# A nanobody against the ribonuclease P protein of Francisella tularensis

The surface covered by this nanobody runs from a helix, through a short loop, onto neighbouring strands of the ribonuclease P protein component of Francisella tularensis. It combines hydrophobic side chains, charged groups and exposed backbone.

Target sequence: NILDKSEIQQAFDSVENKLRTLHFTFLLAKRNIKDPGLCVILTKKYIKKATKRNLCRRIIKESFLLHKDLLDHKSLIVLSKKT

Starting nanobody sequence: QVQLQESGGGLVQAGGSLRLSCAASGRSISDYTVGWFRQAPGKEREFVAAVSSSGGSTYYADSVKGRFTISRDNAKNTVFLQMNSLKPEDTAVYYCAGNDDDILSRSAVYWDYWGKGTQVTVSS

Backbone model:
Amino acid sequence: NILDKSEIQQAFDSVENKLRTLHFTFLLAKRNIKDPGLCVILTKKYIKKATKRNLCRRIIKESFLLHKDLLDHKSLIVLSKKT
Amino acid sequence: QVQLQESGGGLVQAGGSLRLSCAASGRSISDYTVGWFRQAPGKEREFVAAVSSSGGSTYYADSVKGRFTISRDNAKNTVFLQMNSLKPEDTAVYYCAGNDDDILSRSAVYWDYWGKGTQVTVSS
């Protein structure tokens, strides 16, 4: 499920693990309900083309849905970053 | 990488005030969201306050709201924590933390850059 605005701040406040890659930062946060949450924040600052941002969002969402069983009680936050 | 150094800690009587400084070197502090955390002996590091890179957003722990003020002075490459109405419960090592995303988080795990800490002791 896509996190709403109130859920996004709660997730940032509950981060338990972090993984930085070349292009993305992945944050894993605690979630009080079993159904996992997803938040994807890709900025024009780091990924300039809207079509590329939309492609990334789609790929991330599809992978999240495919692997939801690994994320019980978790929220996944994906942030674009400067390389 | 940015290097953070806290200063201004010390011993103060309950009800008193103290101002902590977090000075950046290596990089401009204006590029970073900055937070303060504290850790008392035997306890987990806890969030105190944070300020966005622009200074337009602040975030405070409930236990310090109304008593502590975080501010930044980018010309001095420094972030300040003004601590008023200090209580013995505020006794801790205070750590400055930074991150290059403009997100204010209470989670210590989120923050990438840390100072070495400065001791604040509030006597009754």

Residues are numbered sequentially along each chain, not by an antibody scheme. Nothing here was measured: every structure and every verdict on binding came from computation.

At the start, the binder's CDR3 loop made most of the contacts. Its Ile103 rested on target Phe12 and Leu79, residues 104 to 110 followed the target from Gln9 to Lys18, and Asp112 formed salt bridges with target Lys18 and Arg20. From CDR2, Tyr59 hydrogen-bonded to target Asp13. Each trial made substitutions in the best binder so far, called the reference, and was compared with it.

Trial 1. Asp100→Glu came out ahead in the prediction and became the reference. This CDR3 substitution kept the negative charge and lengthened the side chain by one carbon. Neither residue held a steady contact with the target, although neighbouring Asp101 now packed against target Leu79. A small adjustment of the loop may have helped, but direct contacts did not explain the gain.

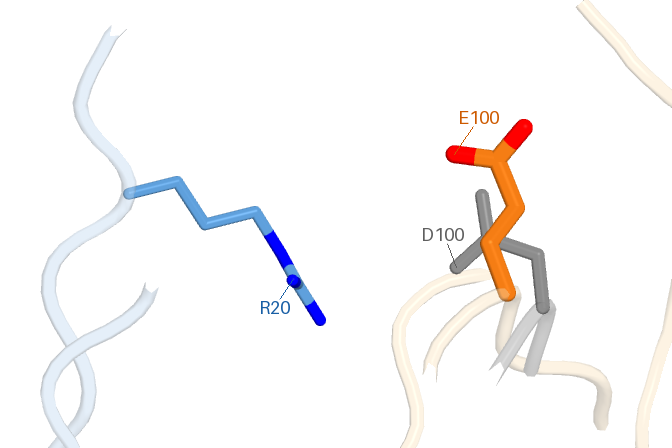
Asp100→Glu near target Arg20, with the old side chain in gray, the new one in orange and the target in blue. The close-ups each come from a single predicted structure, whose polar contacts are dashed; the text goes by what most predictions agree on, which may be fewer bonds.

Trial 2. With Val109→His + Tyr110→Met + Asp112→Met, predicted affinity fell steeply. These CDR3 positions had all engaged target Lys18, the first two through backbone hydrogen bonds and the third through a salt bridge. His109 and Met112 found no lasting partner, while Met110 lay on target Val15 instead of Leu27. The binder shifted its pose, suggesting that this stretch had helped to hold it in register.

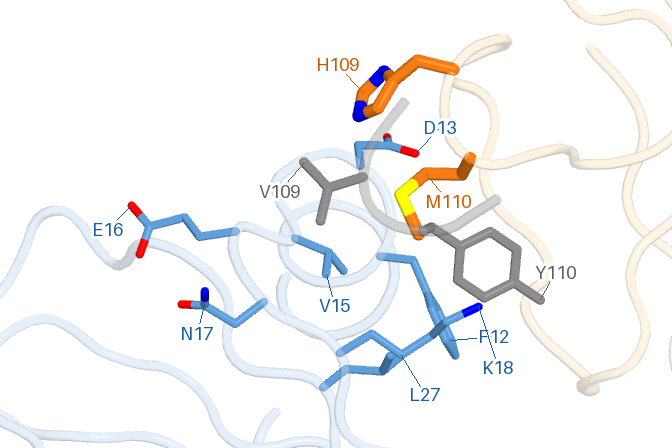
Val109→His and Tyr110→Met beside target Phe12, Val15, Lys18 and Leu27.

Trial 3. Leu104→Pro scored far below the reference. The leucine's backbone had hydrogen-bonded to target Gln9, whereas proline only grazed Gln9 and Phe12. Binder Tyr59 also lost its hold on target Gln9 and Asp13. Proline restricts backbone geometry, so it probably altered CDR3 in a way that reached the adjacent CDR2.

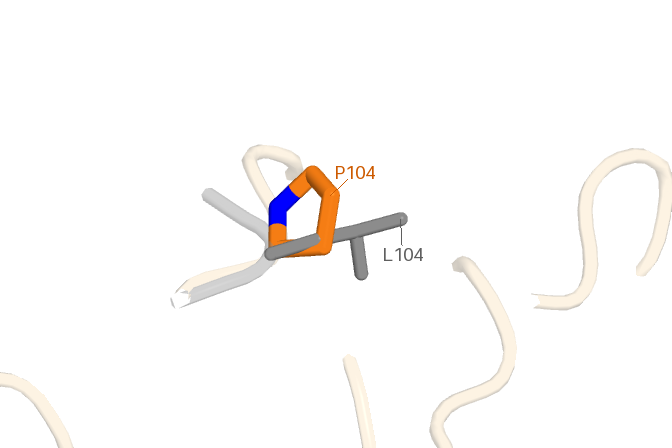
Leu104→Pro, with no target residue near enough to be drawn.

Trial 4. The predicted effect of Tyr59→Arg + Leu104→Val + Ser107→Leu was strongly negative. Arg59 made a salt bridge with target Asp13, and Leu107 packed along target residues 13 to 15. However, leucine could not replace the serine's hydrogen bond to the Val15 backbone, and the backbone bonds from binder positions 104 and 109 to target Gln9 and Lys18 disappeared. The new contacts apparently did not make up for these losses.

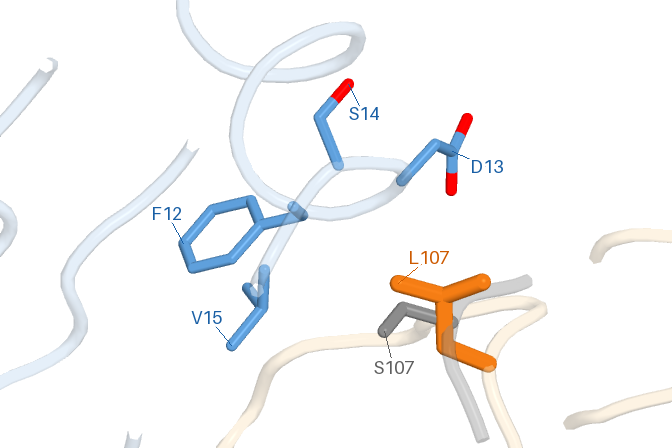
Ser107→Leu against target Phe12, Asp13, Ser14 and Val15.

Trial 5. Ser53→Trp + Asn99→Asp + Asp101→His was superior by the score, and all three were carried forward. In CDR2, tryptophan reached target Lys45, where serine had made no steady contact. Asp99 exchanged a hydrogen bond to target Arg20 for a salt bridge with Lys18. His101 gave up a salt bridge to Arg20 but hydrogen-bonded to and packed on target Thr25, while remaining on Leu79. The broader coverage plausibly outweighed the loss of Val109's backbone bond to Lys18, although no substitution could be credited alone.

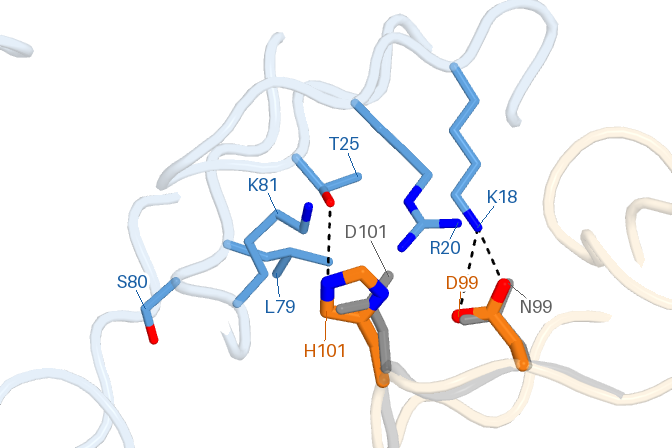
Asn99→Asp and Asp101→His among target Lys18, Arg20, Thr25 and Leu79.

Trial 6. Ser57→Thr + Leu104→Pro + Val109→Ala came out far behind in the prediction. Position 57 in CDR2 stayed clear of the target, and Ala109 kept the packing on target Val15 while trading Asn17 for Glu16. Proline retained the backbone bond to target Gln9 this time, yet Tyr59 again lost its contacts. Loss of the Gln9 bond therefore seemed an incomplete explanation for proline's earlier cost.

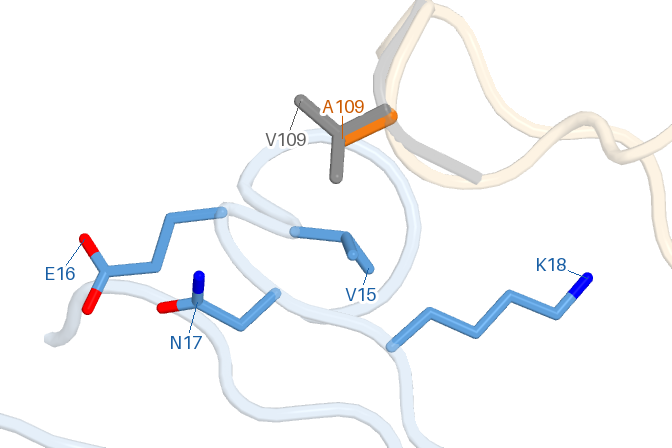
Val109→Ala beside target Val15, Glu16, Asn17 and Lys18.

Trial 7. Gly55→Arg + Ser57→Thr + Leu104→Pro scored below the reference. Neither CDR2 position engaged the target steadily, before or after. Pro104 lacked the bond to target Gln9, and Tyr59 let go of Gln9 and Asp13. The pattern pointed to the proline, though the contacts did not show why the penalty was milder here.

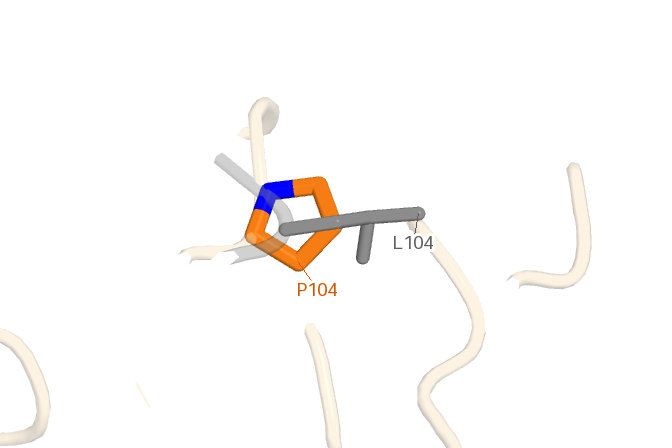
Leu104→Pro, shown without target residues because none lies close enough.

Trial 8. Leu104→Pro, made alone in the current reference, caused a large fall in predicted affinity. The backbone bond to target Gln9 and the Tyr59 contacts vanished once more. Binder Glu100 gained a backbone bond to target Tyr46, and Tyr110 packed on target Phe12, without offsetting the loss. Proline had now been costly by itself in two backgrounds.

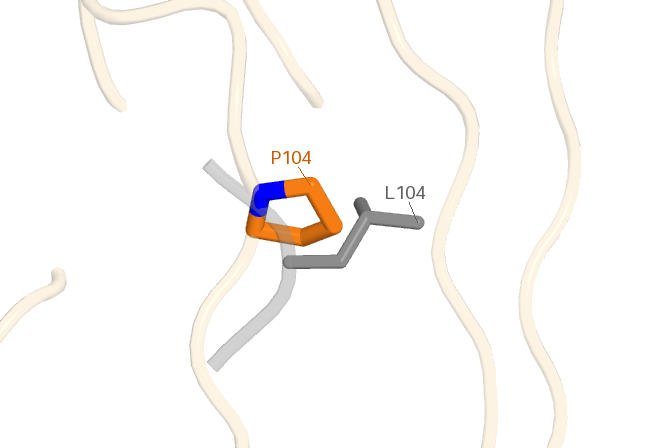
Leu104→Pro, with no target residue within drawing distance.

Trial 9. Tyr59→Lys + Glu100→Gln + Asp112→Gln was inferior by the score. Lys59 formed a salt bridge with target Asp13, and Gln100 made a backbone bond to target Tyr46, which glutamate had only brushed. Gln112 still hydrogen-bonded to target Arg20, but both salt bridges at that position were gone, as was the one from binder Asp99 to Lys18. Removing negative charge beside this basic patch was a likely cost.

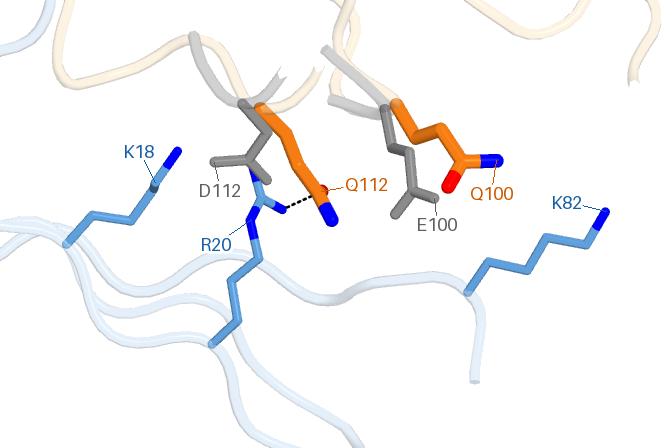
Glu100→Gln and Asp112→Gln near target Lys18, Arg20 and Lys82.

Trial 10. For His101→Asn + Leu104→Ala + Asp112→Tyr, the predicted effect was negative. Asn101 stayed on target Leu79 but lost Thr25, and Tyr112 lay against target Arg20 with no charge to pair with it or Lys18. Ala104 preserved the backbone bond to target Gln9, showing that this bond did not require leucine. Binder Trp53 and Tyr59 also lost contacts, so the cost may have been shared among several sites.

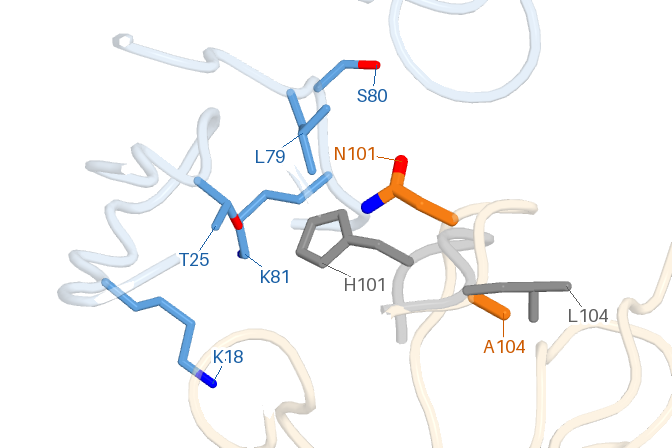
His101→Asn and Leu104→Ala, with target Lys18, Thr25, Leu79 and Lys81.

Trial 11. Ser105→Gly sent predicted affinity sharply down. This CDR3 serine had hydrogen-bonded to the backbone of target Phe12, whereas glycine scarcely reached Phe12 or Asp13. Tyr59 lost its contacts as well. As the only substitution, it suggested that the small hydroxyl side chain anchored the loop to the helix, although glycine's flexibility may also have contributed.

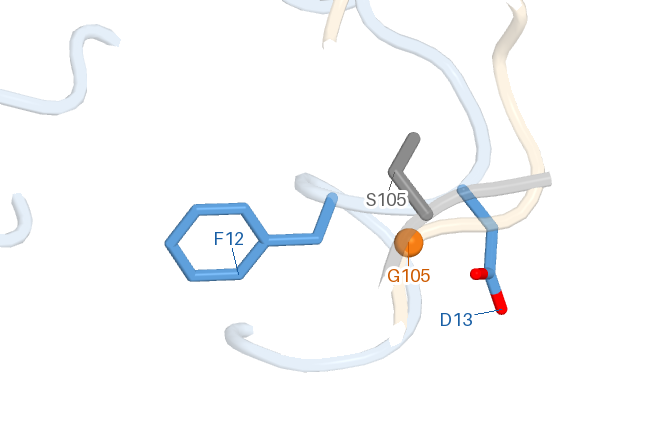
Ser105→Gly beside target Phe12 and Asp13.

Trial 12. Trp53→Phe + Tyr110→Thr + Asp112→Tyr came out behind in the prediction. The smaller ring at position 53 hardly reached target Lys45. Thr110 kept the backbone bond to target Lys18 but packed on Val15 instead of Leu27. Tyr112 hydrogen-bonded to target Arg20, a neutral contact in place of two salt bridges. Each change could have loosened the fit.

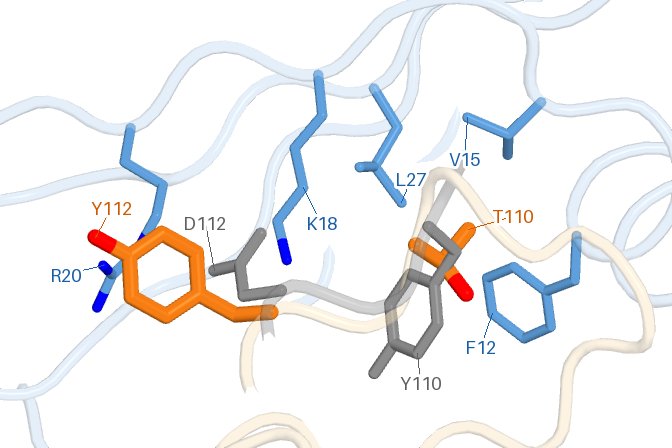
Tyr110→Thr and Asp112→Tyr near target Val15, Lys18, Arg20 and Leu27.

Trial 13. Predicted affinity fell with Leu104→Pro + Ala108→Pro + Val109→Ala. Position 108 in CDR3 made no steady contact as either residue, and Ala109 lay on target Val15 and Glu16. Pro104 only skimmed the helix, losing the bond to target Gln9, and Tyr59 again disengaged. The first proline was the likeliest cause, given its effect alone.

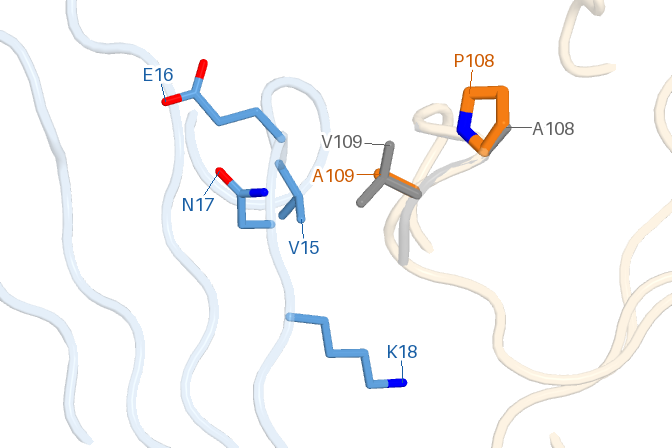
Ala108→Pro and Val109→Ala along target Val15 to Lys18.

Trial 14. Tyr59→Pro + Asp99→Arg + Glu100→Asp scored about level with the reference, which was retained. Pro59 had no steady contact, and Arg99 put a positive charge near target Lys18 in place of a salt bridge. Binder Trp53 and His101 lost target Lys45 and Thr25. In return, Asp100 hydrogen-bonded to target Tyr46, Ser105 packed on Phe12, and Val109 regained its backbone bond to Lys18. The contacts did not readily explain the tie, which cautioned against treating Tyr59 or Asp99 as indispensable.

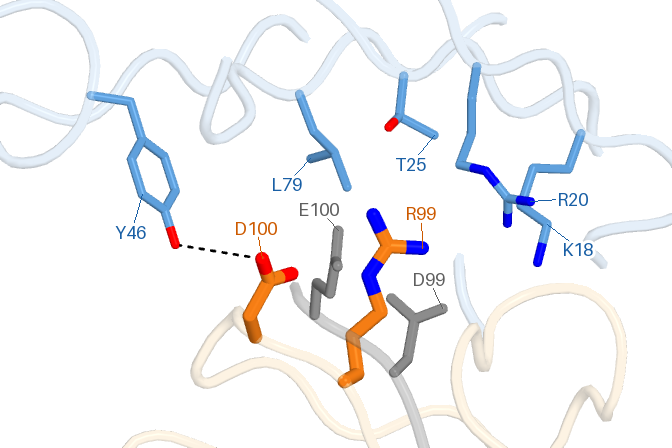
Asp99→Arg and Glu100→Asp among target Lys18, Arg20, Thr25 and Tyr46.

Trial 15. Trp53→Tyr + Ser105→Gly + Tyr110→Ala was greatly inferior by the score. Tyr53 still packed on target Lys45. Gly105 again forfeited the bond to the target Phe12 backbone, and Tyr59 lost its contacts. Ala110 kept its backbone bond to target Lys18 but touched Val15 instead of Leu27. The glycine could have accounted for much of the drop, perhaps compounded by loss of the ring at 110.

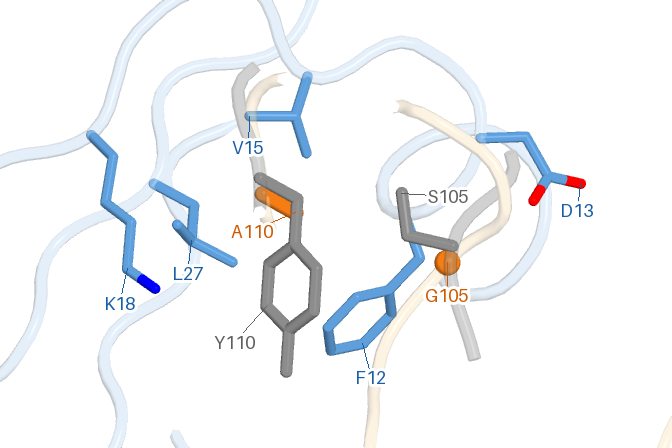
Ser105→Gly and Tyr110→Ala near target Phe12, Asp13, Lys18 and Leu27.

Trial 16. Ile103→Gly + Ser105→Phe + Ser107→Trp scored far below the reference. No reliable binding arrangement emerged, so new contacts could not be assigned. The substitutions removed the side chain that had covered target Phe12 and Leu79, and replaced both serines that bonded to the target backbone. Large rings probably could not fit where the loop ran so close to the target.

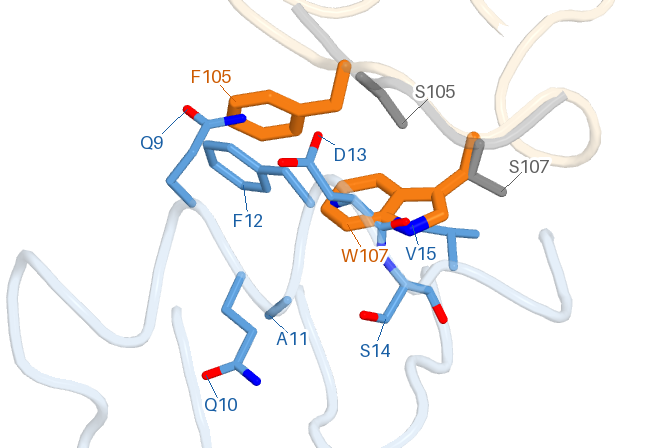
Ser105→Phe and Ser107→Trp laid onto the reference pose, beside target Gln9 to Val15.

Trial 17. Leu104→Phe + Tyr110→Glu + Asp112→Val had a strongly negative predicted effect. The binder could not be placed with confidence. Judging from the reference, glutamate brought a charge where a ring had lain on hydrophobic target Leu27, and valine removed the acid serving target Lys18 and Arg20. The part played by Phe104, at the position bonded to target Gln9, remained unknown.

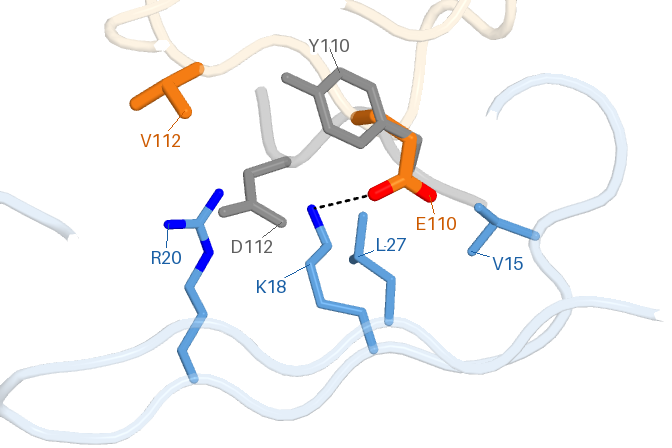
Tyr110→Glu and Asp112→Val with target Val15, Lys18, Arg20 and Leu27.

Trial 18. With Leu104→Arg + Ser105→Gly + Tyr110→Arg, the design came out far behind in the prediction. Its position on the target was again uncertain. Glycine removed the hydroxyl that had bound the target Phe12 backbone, a change already costly alone. Arginine at 110 may also have been poorly suited to a site between hydrophobic Leu27 and positive Lys18 of the target.

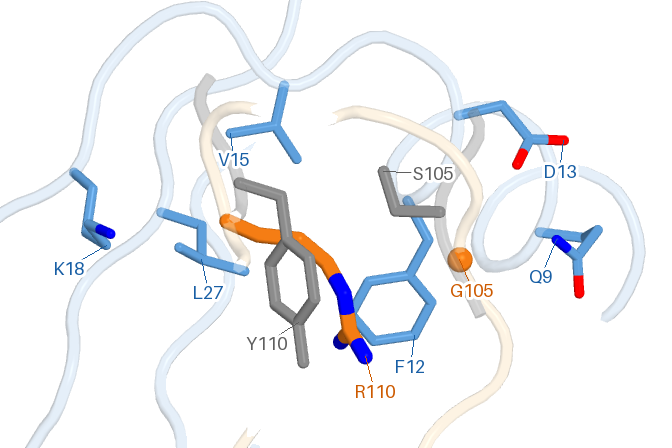
Ser105→Gly and Tyr110→Arg with target Phe12, Asp13, Lys18 and Leu27.

Trial 19. Predicted affinity rose with Ile103→Glu + Val109→Ala + Tyr110→Phe, and this variant became the reference. Glu103 lost target Leu79 but still packed on Phe12, presumably through its hydrocarbon portion. Ala109 stayed on target Val15 and traded Asn17 for Glu16. Phe110 kept Leu27 and the backbone bond to Lys18 while adding Phe12, and both serines gained packing on the helix. A snugger fit around Phe12 was plausible, but Tyr110 had also reached it in lower-scoring variants, and no substitution was tested alone.

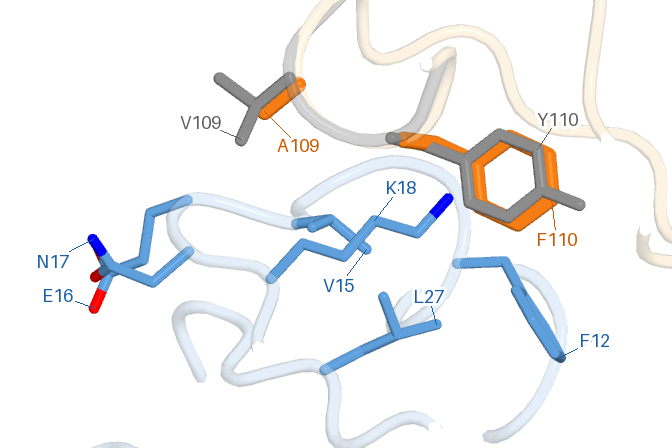
Val109→Ala and Tyr110→Phe beside target Phe12, Val15, Glu16, Lys18 and Leu27.

The design from trial 19 was the best overall, scoring far above the start with a confidently predicted interface. It carried Ser53→Trp + Asn99→Asp + Asp100→Glu + Asp101→His + Ile103→Glu + Val109→Ala + Tyr110→Phe. In this complex, Glu100 formed a salt bridge with target Arg20, while Trp53 no longer made a steady contact.

Final nanobody sequence: QVQLQESGGGLVQAGGSLRLSCAASGRSISDYTVGWFRQAPGKEREFVAAVSWSGGSTYYADSVKGRFTISRDNAKNTVFLQMNSLKPEDTAVYYCAGDEHDELSRSAAFWDYWGKGTQVTVSS

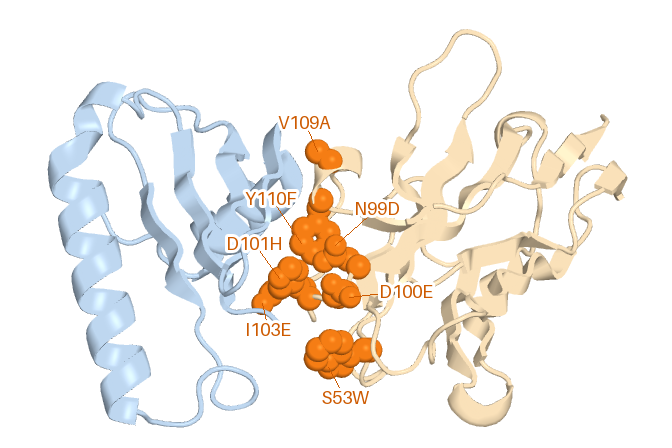
The final complex, with the target in pale blue, the binder in pale orange and side chains that differ from the start as orange spheres.

Against this target, the predictions favored a CDR3 that followed the helix and adjoining loop closely. Binder Ser105 and Ser107 supplied small hydrogen-bonding side chains for the target backbone at Phe12 and Val15, with the clearest evidence for Ser105. The backbones of binder Leu104 and Arg106 bound target Gln9 and Asp13, supported by Tyr59, which was not essential in every setting.

On the strands, the predictions favored an aromatic ring at binder position 110 over target Leu27 and Phe12, and an acid at 112 facing Lys18 and Arg20. Acids at 99 and 100, histidine at 101 against target Thr25 and Leu79, glutamate at 103 and alanine at 109 completed the best combination, though none but Glu100 was tested alone. The clearest things to avoid were proline at 104 and glycine at 105. Bulky replacements for the serines, a nonaromatic residue at 110 and a neutral one at 112 also appeared only in lower-scoring designs, always alongside other substitutions.